# Fitting an antibody to a barstar domain

How can an antibody grip a surface where charged side chains sit beside small hydrophobic ones and exposed backbone? Any polar group it covers loses water and needs a new partner. That is the problem posed by this site on a barstar (barnase inhibitor) domain-containing protein from Actinomycetes.

Target sequence: MTTTYTVDGRRVVDRDSFYAELGRAVNGPGGYFGGNLDALVDCLRGGFGTPEDEPFDFRITHADDVRTALGPKLYAEVVDVFATSGVPLQTA

Starting antibody Fv: VH: EVQLVESGGGLVKPGGSLRLSCAASGFEIEYIAMHWVRQTPEKRLEWVATIRVVRSTTYFPDSVKGRFTISRDNAKNSLYLQMNSLRAEDTAVYYCARTIPAVNELVGQAMDVWGQGTTVTVSS VL: DIVMTQTPLSLSVTPGQPASISCKSSQRLVNSNGYTFFNWYLQKPGQSPQLLIYYVSNRFSGVPDRFSGSGSGTDFTLKISRVEAEDVGVYYCMQVLNQRITFGGGTKVEIK

Predicted structure:
Amino acid sequence: MTTTYTVDGRRVVDRDSFYAELGRAVNGPGGYFGGNLDALVDCLRGGFGTPEDEPFDFRITHADDVRTALGPKLYAEVVDVFATSGVPLQTA
Amino acid sequence: EVQLVESGGGLVKPGGSLRLSCAASGFEIEYIAMHWVRQTPEKRLEWVATIRVVRSTTYFPDSVKGRFTISRDNAKNSLYLQMNSLRAEDTAVYYCARTIPAVNELVGQAMDVWGQGTTVTVSS
Amino acid sequence: DIVMTQTPLSLSVTPGQPASISCKSSQRLVNSNGYTFFNWYLQKPGQSPQLLIYYVSNRFSGVPDRFSGSGSGTDFTLKISRVEAEDVGVYYCMQVLNQRITFGGGTKVEIK
């Protein structure tokens, strides 16, 4: 079974809350899963709370809210990071 | 409507240069990864270039690396392929293509929209 | 570089009959996170390639459910449950691993 981490877009109002929501989704409240694009790349390689040797992917709900909160450029960069890291991202 | 239109193909001698253009409409190329893929006379498809969103990082296969460059002009919503030191084996129909957007789909590296292609012939 | 070998190179199918296309990679297409980015495209006569299947088995929007993709590791298959006249063309598999992209050599599908 593939673990899917869900980012609740309703909780995202800016860049910092986006990374906070990523951290909550993977590692629980107050957890860490990156603080910038380079850190997110490192986290997606593994070793920061995602399963070892098992597949995982991400889902963003209310993705329009996230795009508004991050702006179109940073949102597109986040999507690009998932695509090039080989970790699927579904948006809704 | 999402559309890609290539231009700039033609006949060129070996060692020459050519610049291809790809005009995009219906989406903003700044926010999505873009590709060039060519189709040889034998109908094989060959990837030749990618430009990503993050830092506009570029990737090429070894067969064109160092000879081809990919760029975009976000203000004109256009993608370019600069081809230098052309060889007979570069003869092909050149397509531009975009990465499937992440709206209501799993994010992948599939190419959902392709242009109609522009023909490059490298011949003496 | 990863080589993608398609079989058969061509096939002629009686309308309404099934068709199956194989794509074999020279190495496993599983990335470091356990995922496989593998796609199928169709190029109809006189047209640009069009996306059929992405992420091994997901049908792209508007693709009929008679198309299905499957596979893992090095072995991937596209099936057409009942071939129709509009399915004529050349089918290509494509892989993405470590930011490098390669296509299979193509399989031409014709109607008998």

Numbering is sequential along each chain, and antibody residues are marked heavy or light. All structures and outcomes here come from computation, with nothing measured at the bench.

At the start, heavy CDR-H1 and CDR-H2 lie against the target helix spanning P72 to T84. CDR-H3 hydrogen-bonds to the backbone of target L89 and T91, while light CDR-L1 meets the target around F56 and G86. Each mutant is built on the best design so far, the working design, and compared with it.

## Heavy V54T

Is heavy V54T beneficial, detrimental or neutral? It is predicted to be strongly detrimental. This CDR-H2 valine rests against target E77 and D80, and its backbone hydrogen-bonds to D80. Threonine swaps a methyl for a hydroxyl, which may be costly to bury, but the mutant cannot be placed reliably on the target, so the cause is uncertain.

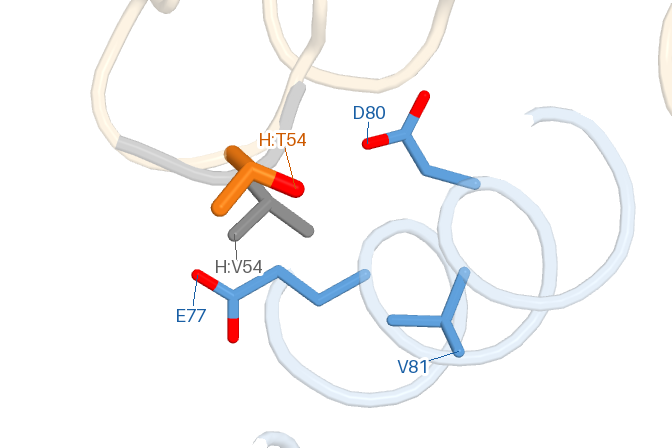
Heavy V54T is overlaid on the earlier pose, with the old side chain gray, the new one orange, and target E77, D80 and V81 blue. These views use one predicted model apiece and draw its polar contacts as dashes; the text follows the consensus of the predictions, so the two can differ.

## Heavy Q109N

Does binding rise after heavy Q109N? Yes, predicted binding rises sharply, and this becomes the working design. In CDR-H3, glutamine grazes target A83 and T84, while the shorter asparagine grazes only A83. Elsewhere, heavy V53 gains a backbone hydrogen bond to target D80, and heavy R52 loses its hydrogen bond to target T84. The direct contacts explain little; perhaps a smaller side chain lets neighboring loops settle.

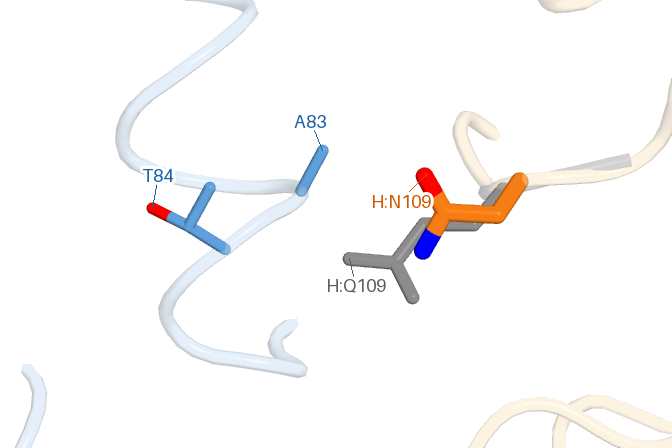
Heavy Q109N is shown beside target A83 and T84.

## Heavy E105L

Would heavy E105L make the binder better? Probably not; it looks worse in the prediction and is set aside. This CDR-H3 glutamate only brushes target L89, Q90 and T91, whereas leucine lies against P88 and Q90. The added packing does not explain the decline.

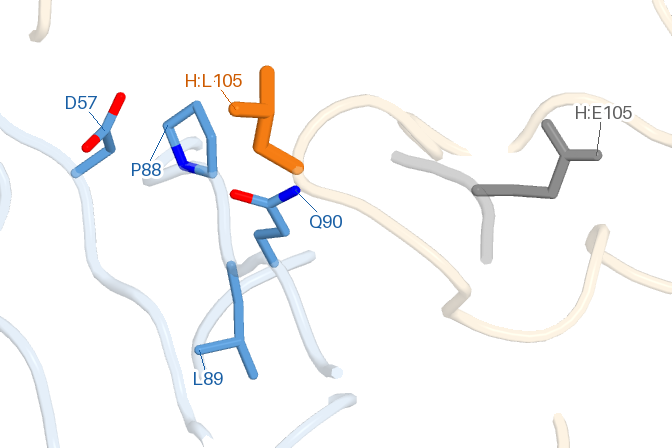
Heavy E105L is shown near target D57, P88, L89 and Q90, with the old binder overlaid on the new pose.

## Heavy E105L and light Y35N

Does heavy E105L with light Y35N help, hurt or change nothing? The pair is predicted to help, and both substitutions are kept. The CDR-L1 tyrosine touches target P55, F56 and P88 and hydrogen-bonds to D57 and the F56 backbone. Asparagine retains P88 and bonds to the G86 backbone instead. Heavy L105 meets target Q90, and light F37 gains contact with target P88.

Since leucine alone fares worse, light Y35N makes the difference in its presence, possibly by letting the antibody sit differently around target P88.

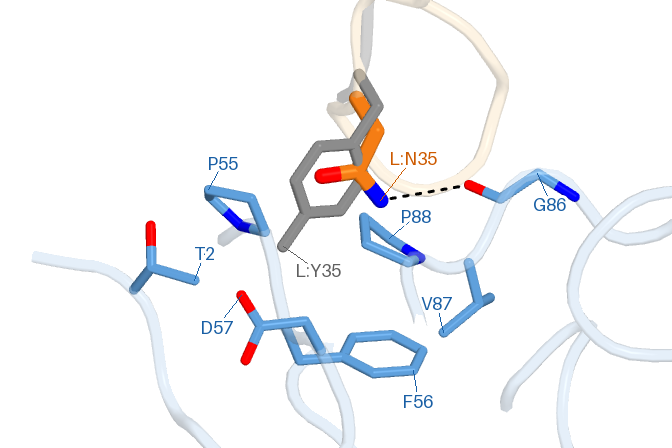
Light Y35N is shown with target T2, P55, F56, D57, G86, V87 and P88.

## Heavy T99E

Does binding strengthen with heavy T99E? Yes, it is computed to strengthen, and the glutamate joins the working design. The CDR-H3 threonine has no lasting target contact, while glutamate comes close to target D80. Like charges ordinarily repel, so this contact leaves the gain unexplained.

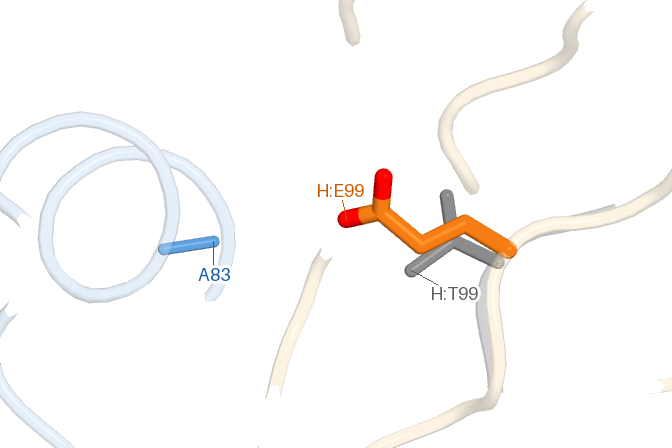
Heavy T99E is shown with target A83.

## Heavy Y31W

Would heavy Y31W improve the binder? Probably not; the prediction is far worse. The CDR-H1 tyrosine covers target P72, K73 and A76. Tryptophan loses P72, and neighboring heavy E30 loses its salt bridge to target K73. The larger ring may fit this part of the helix poorly, outweighing new CDR-H3 contacts with target L89 and Q90.

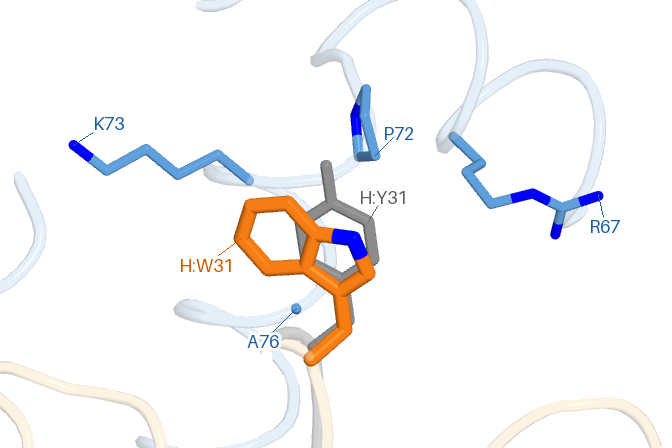
Heavy Y31W is shown with target R67, P72, K73 and A76.

## Heavy Y31E and heavy V53R

Are heavy Y31E and V53R together beneficial, detrimental or neutral? They are predicted to be highly detrimental. The pair removes both the ring over target P72, K73 and A76 and the CDR-H2 valine against A76, E77 and D80. Flexible charged side chains may replace that packing poorly, but no dependable complex emerges, and neither substitution can be blamed alone.

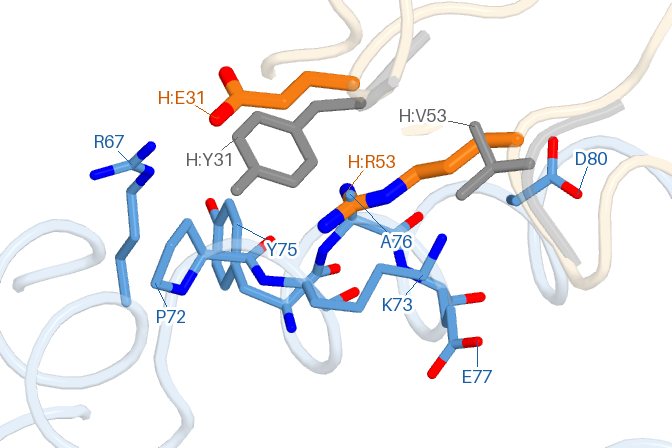
Heavy Y31E and V53R are overlaid on the earlier pose beside target R67, P72, K73, Y75, A76, E77 and D80.

## Heavy R52K and heavy G108D

Does binding rise after heavy R52K and G108D? No, predicted binding falls steeply. In CDR-H2, lysine keeps arginine's packing against target D80 and T84 and its salt bridge to D80, adding a hydrogen bond to T84. In CDR-H3, glycine skims target A83, while aspartate finds no stable partner. Other CDR-H3 contacts appear, but heavy E30 loses its bridge to target K73. This mutant alone cannot separate the two effects.

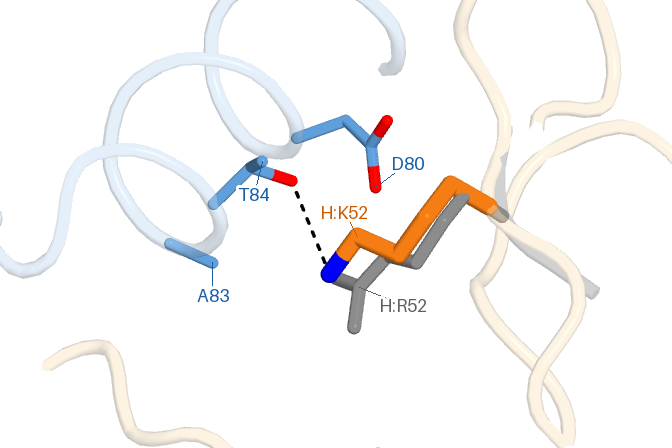
Heavy R52K is shown with target D80, A83 and T84.

## Heavy R52K and heavy L105Y

Would heavy R52K with L105Y make a better binder? Probably not; it is modelled as worse. Lysine again bridges to target D80 and hydrogen-bonds to T84, though it no longer packs against T84. Tyrosine trades leucine's contact with target Q90 for glancing touches along the strand. Either loss might matter, despite gains elsewhere in CDR-H3.

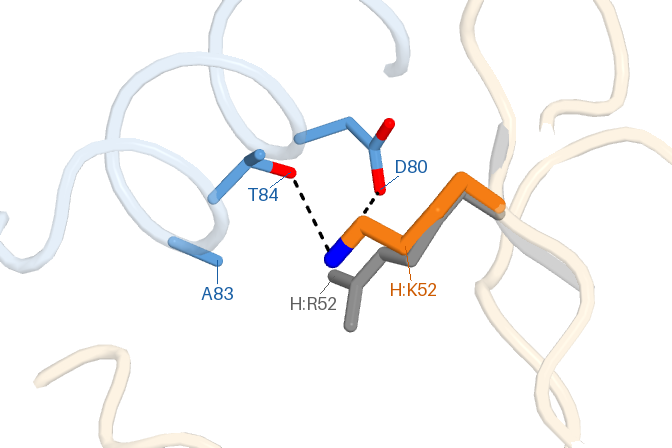
Heavy R52K is drawn beside target D80, A83 and T84.

## Heavy R55P and light Y55F

Do heavy R55P and light Y55F help, hurt or make no difference? They are predicted to hurt badly. Proline removes the CDR-H2 salt bridge to target D38 and constrains the backbone. In CDR-L2, phenylalanine lacks tyrosine's hydroxyl but still rests on target P88. The lost bridge is a plausible cause, though neither substitution is tested alone.

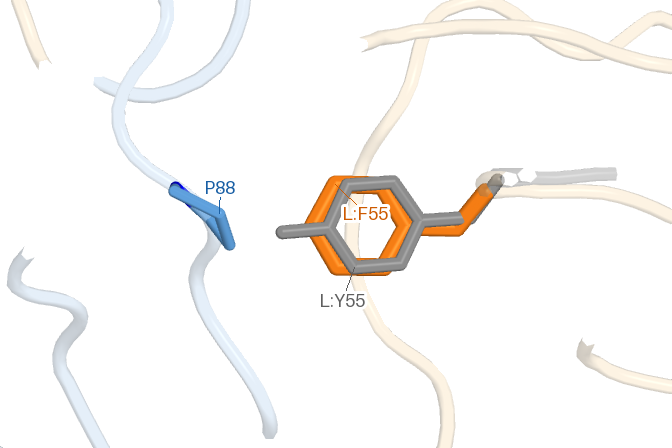
Light Y55F is shown with target P88.

## Heavy Y31F and light N35G

Does binding increase with heavy Y31F and light N35G? No, predicted binding stays about level, and the working design is unchanged. Phenylalanine preserves the contacts with target P72, K73 and A76, suggesting that the ring matters more than its hydroxyl. Glycine gives up asparagine's bond to target G86 and contact with P88, while light N31 gains packing against target G86. Opposing effects could be cancelling.

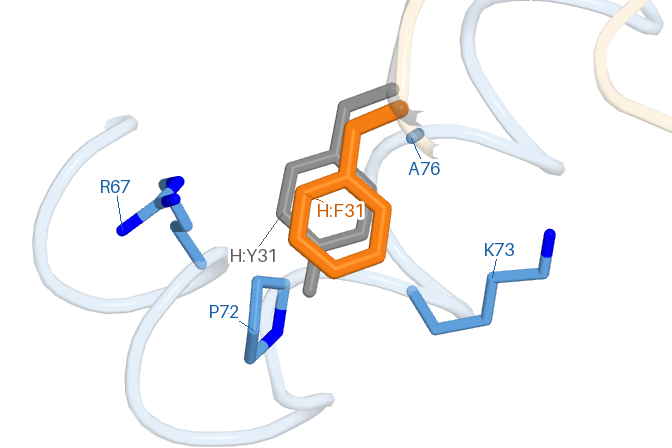
Heavy Y31F is shown with target R67, P72, K73 and A76.

## Heavy R52K

Would heavy R52K alone improve the binder? Probably not; its prediction is worse. Lysine keeps the packing and the salt bridge to target D80 and adds a hydrogen bond to T84, while heavy E99 no longer sits near target D80. These contacts do not explain the loss, though arginine's broad, flat charged group may suit the site better. The steeper fall with heavy G108D included suggests that the aspartate adds its own cost.

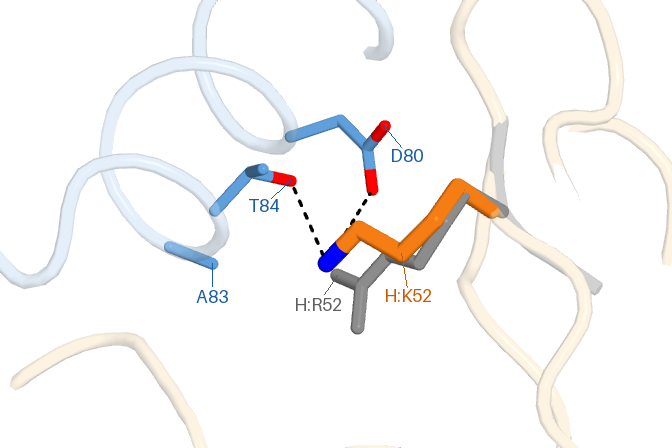
Heavy R52K appears alongside target D80, A83 and T84.

## Heavy R52T and light Y55L

Is heavy R52T with light Y55L beneficial, detrimental or neutral? It is computed to be severely detrimental. The short threonine scarcely reaches target D80 and T84, and the salt bridge disappears. Leucine still contacts target P88, but without an aromatic face. Both changes may contribute.

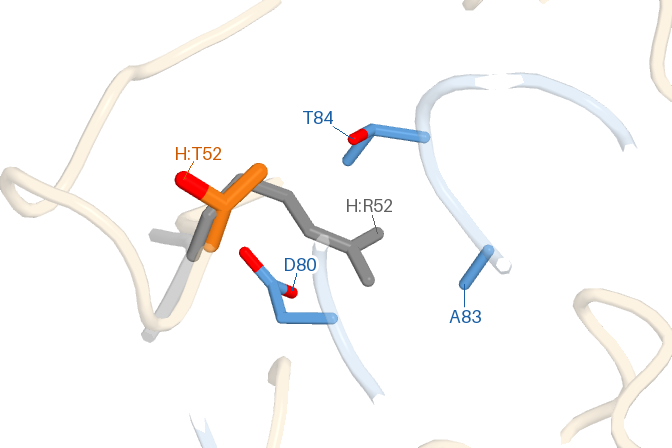
Heavy R52T is shown with target D80, A83 and T84.

## Heavy R52Q

Does binding rise after heavy R52Q? No, it is predicted to fall. Glutamine still lies against target D80 and T84 but cannot form the salt bridge, and new hydrogen bonds elsewhere do not compensate. Since lysine also falls short, arginine's shape probably matters beyond its charge.

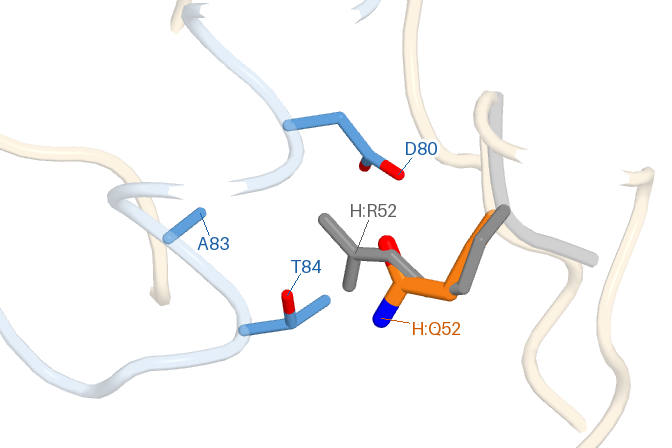
Heavy R52Q is shown with target D80, A83 and T84.

## Heavy E30D

Would heavy E30D make the binder better? Probably not; the computed result is worse. In CDR-H1, aspartate keeps the salt bridge to target K73 and gains a backbone hydrogen bond, but loses glutamate's packing against that lysine. The extra methylene may supply useful reach and nonpolar contact.

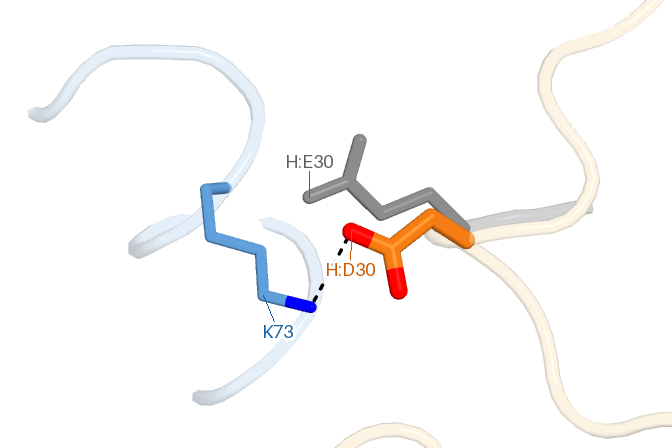
Heavy E30D is shown with target K73.

## What this target asks of a binder

The best design carries heavy T99E, E105L and Q109N with light Y35N. It is predicted to be far better than the start, with a confidently modelled interface.

Final sequence: VH: EVQLVESGGGLVKPGGSLRLSCAASGFEIEYIAMHWVRQTPEKRLEWVATIRVVRSTTYFPDSVKGRFTISRDNAKNSLYLQMNSLRAEDTAVYYCAREIPAVNLLVGNAMDVWGQGTTVTVSS VL: DIVMTQTPLSLSVTPGQPASISCKSSQRLVNSNGNTFFNWYLQKPGQSPQLLIYYVSNRFSGVPDRFSGSGSGTDFTLKISRVEAEDVGVYYCMQVLNQRITFGGGTKVEIK

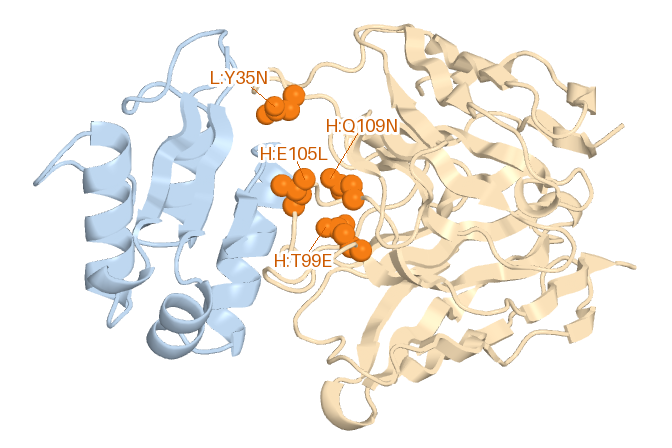
The final complex shows the target in pale blue and the binder in pale orange, with side chains that differ from the start as orange spheres.

Along the target helix, the predictions favor glutamate at heavy 30 for target K73, and tyrosine or perhaps phenylalanine at heavy 31 over target P72, K73 and A76. Around target E77 and D80, they favor arginine at heavy 52 and valine at heavy 54. Paired substitutions give less direct support for keeping heavy V53 there and heavy R55 opposite target D38.

Toward the target strand, the favored design uses the backbones of heavy A102 and L106 to bond with target T91 and L89, while light F37 and Y55 cover target G86 and P88. Leucine at heavy 105 is favored alongside a small residue such as asparagine at light 35. Heavy N109 and E99 are also preferred, for less evident reasons.

The predictions argue against enlarging the ring at heavy 31, shortening heavy E30, putting a hydroxyl at heavy 54, replacing heavy R52 and, probably, placing aspartate at heavy 108. On this surface they favor a side chain whose length and shape fit as well as its charge.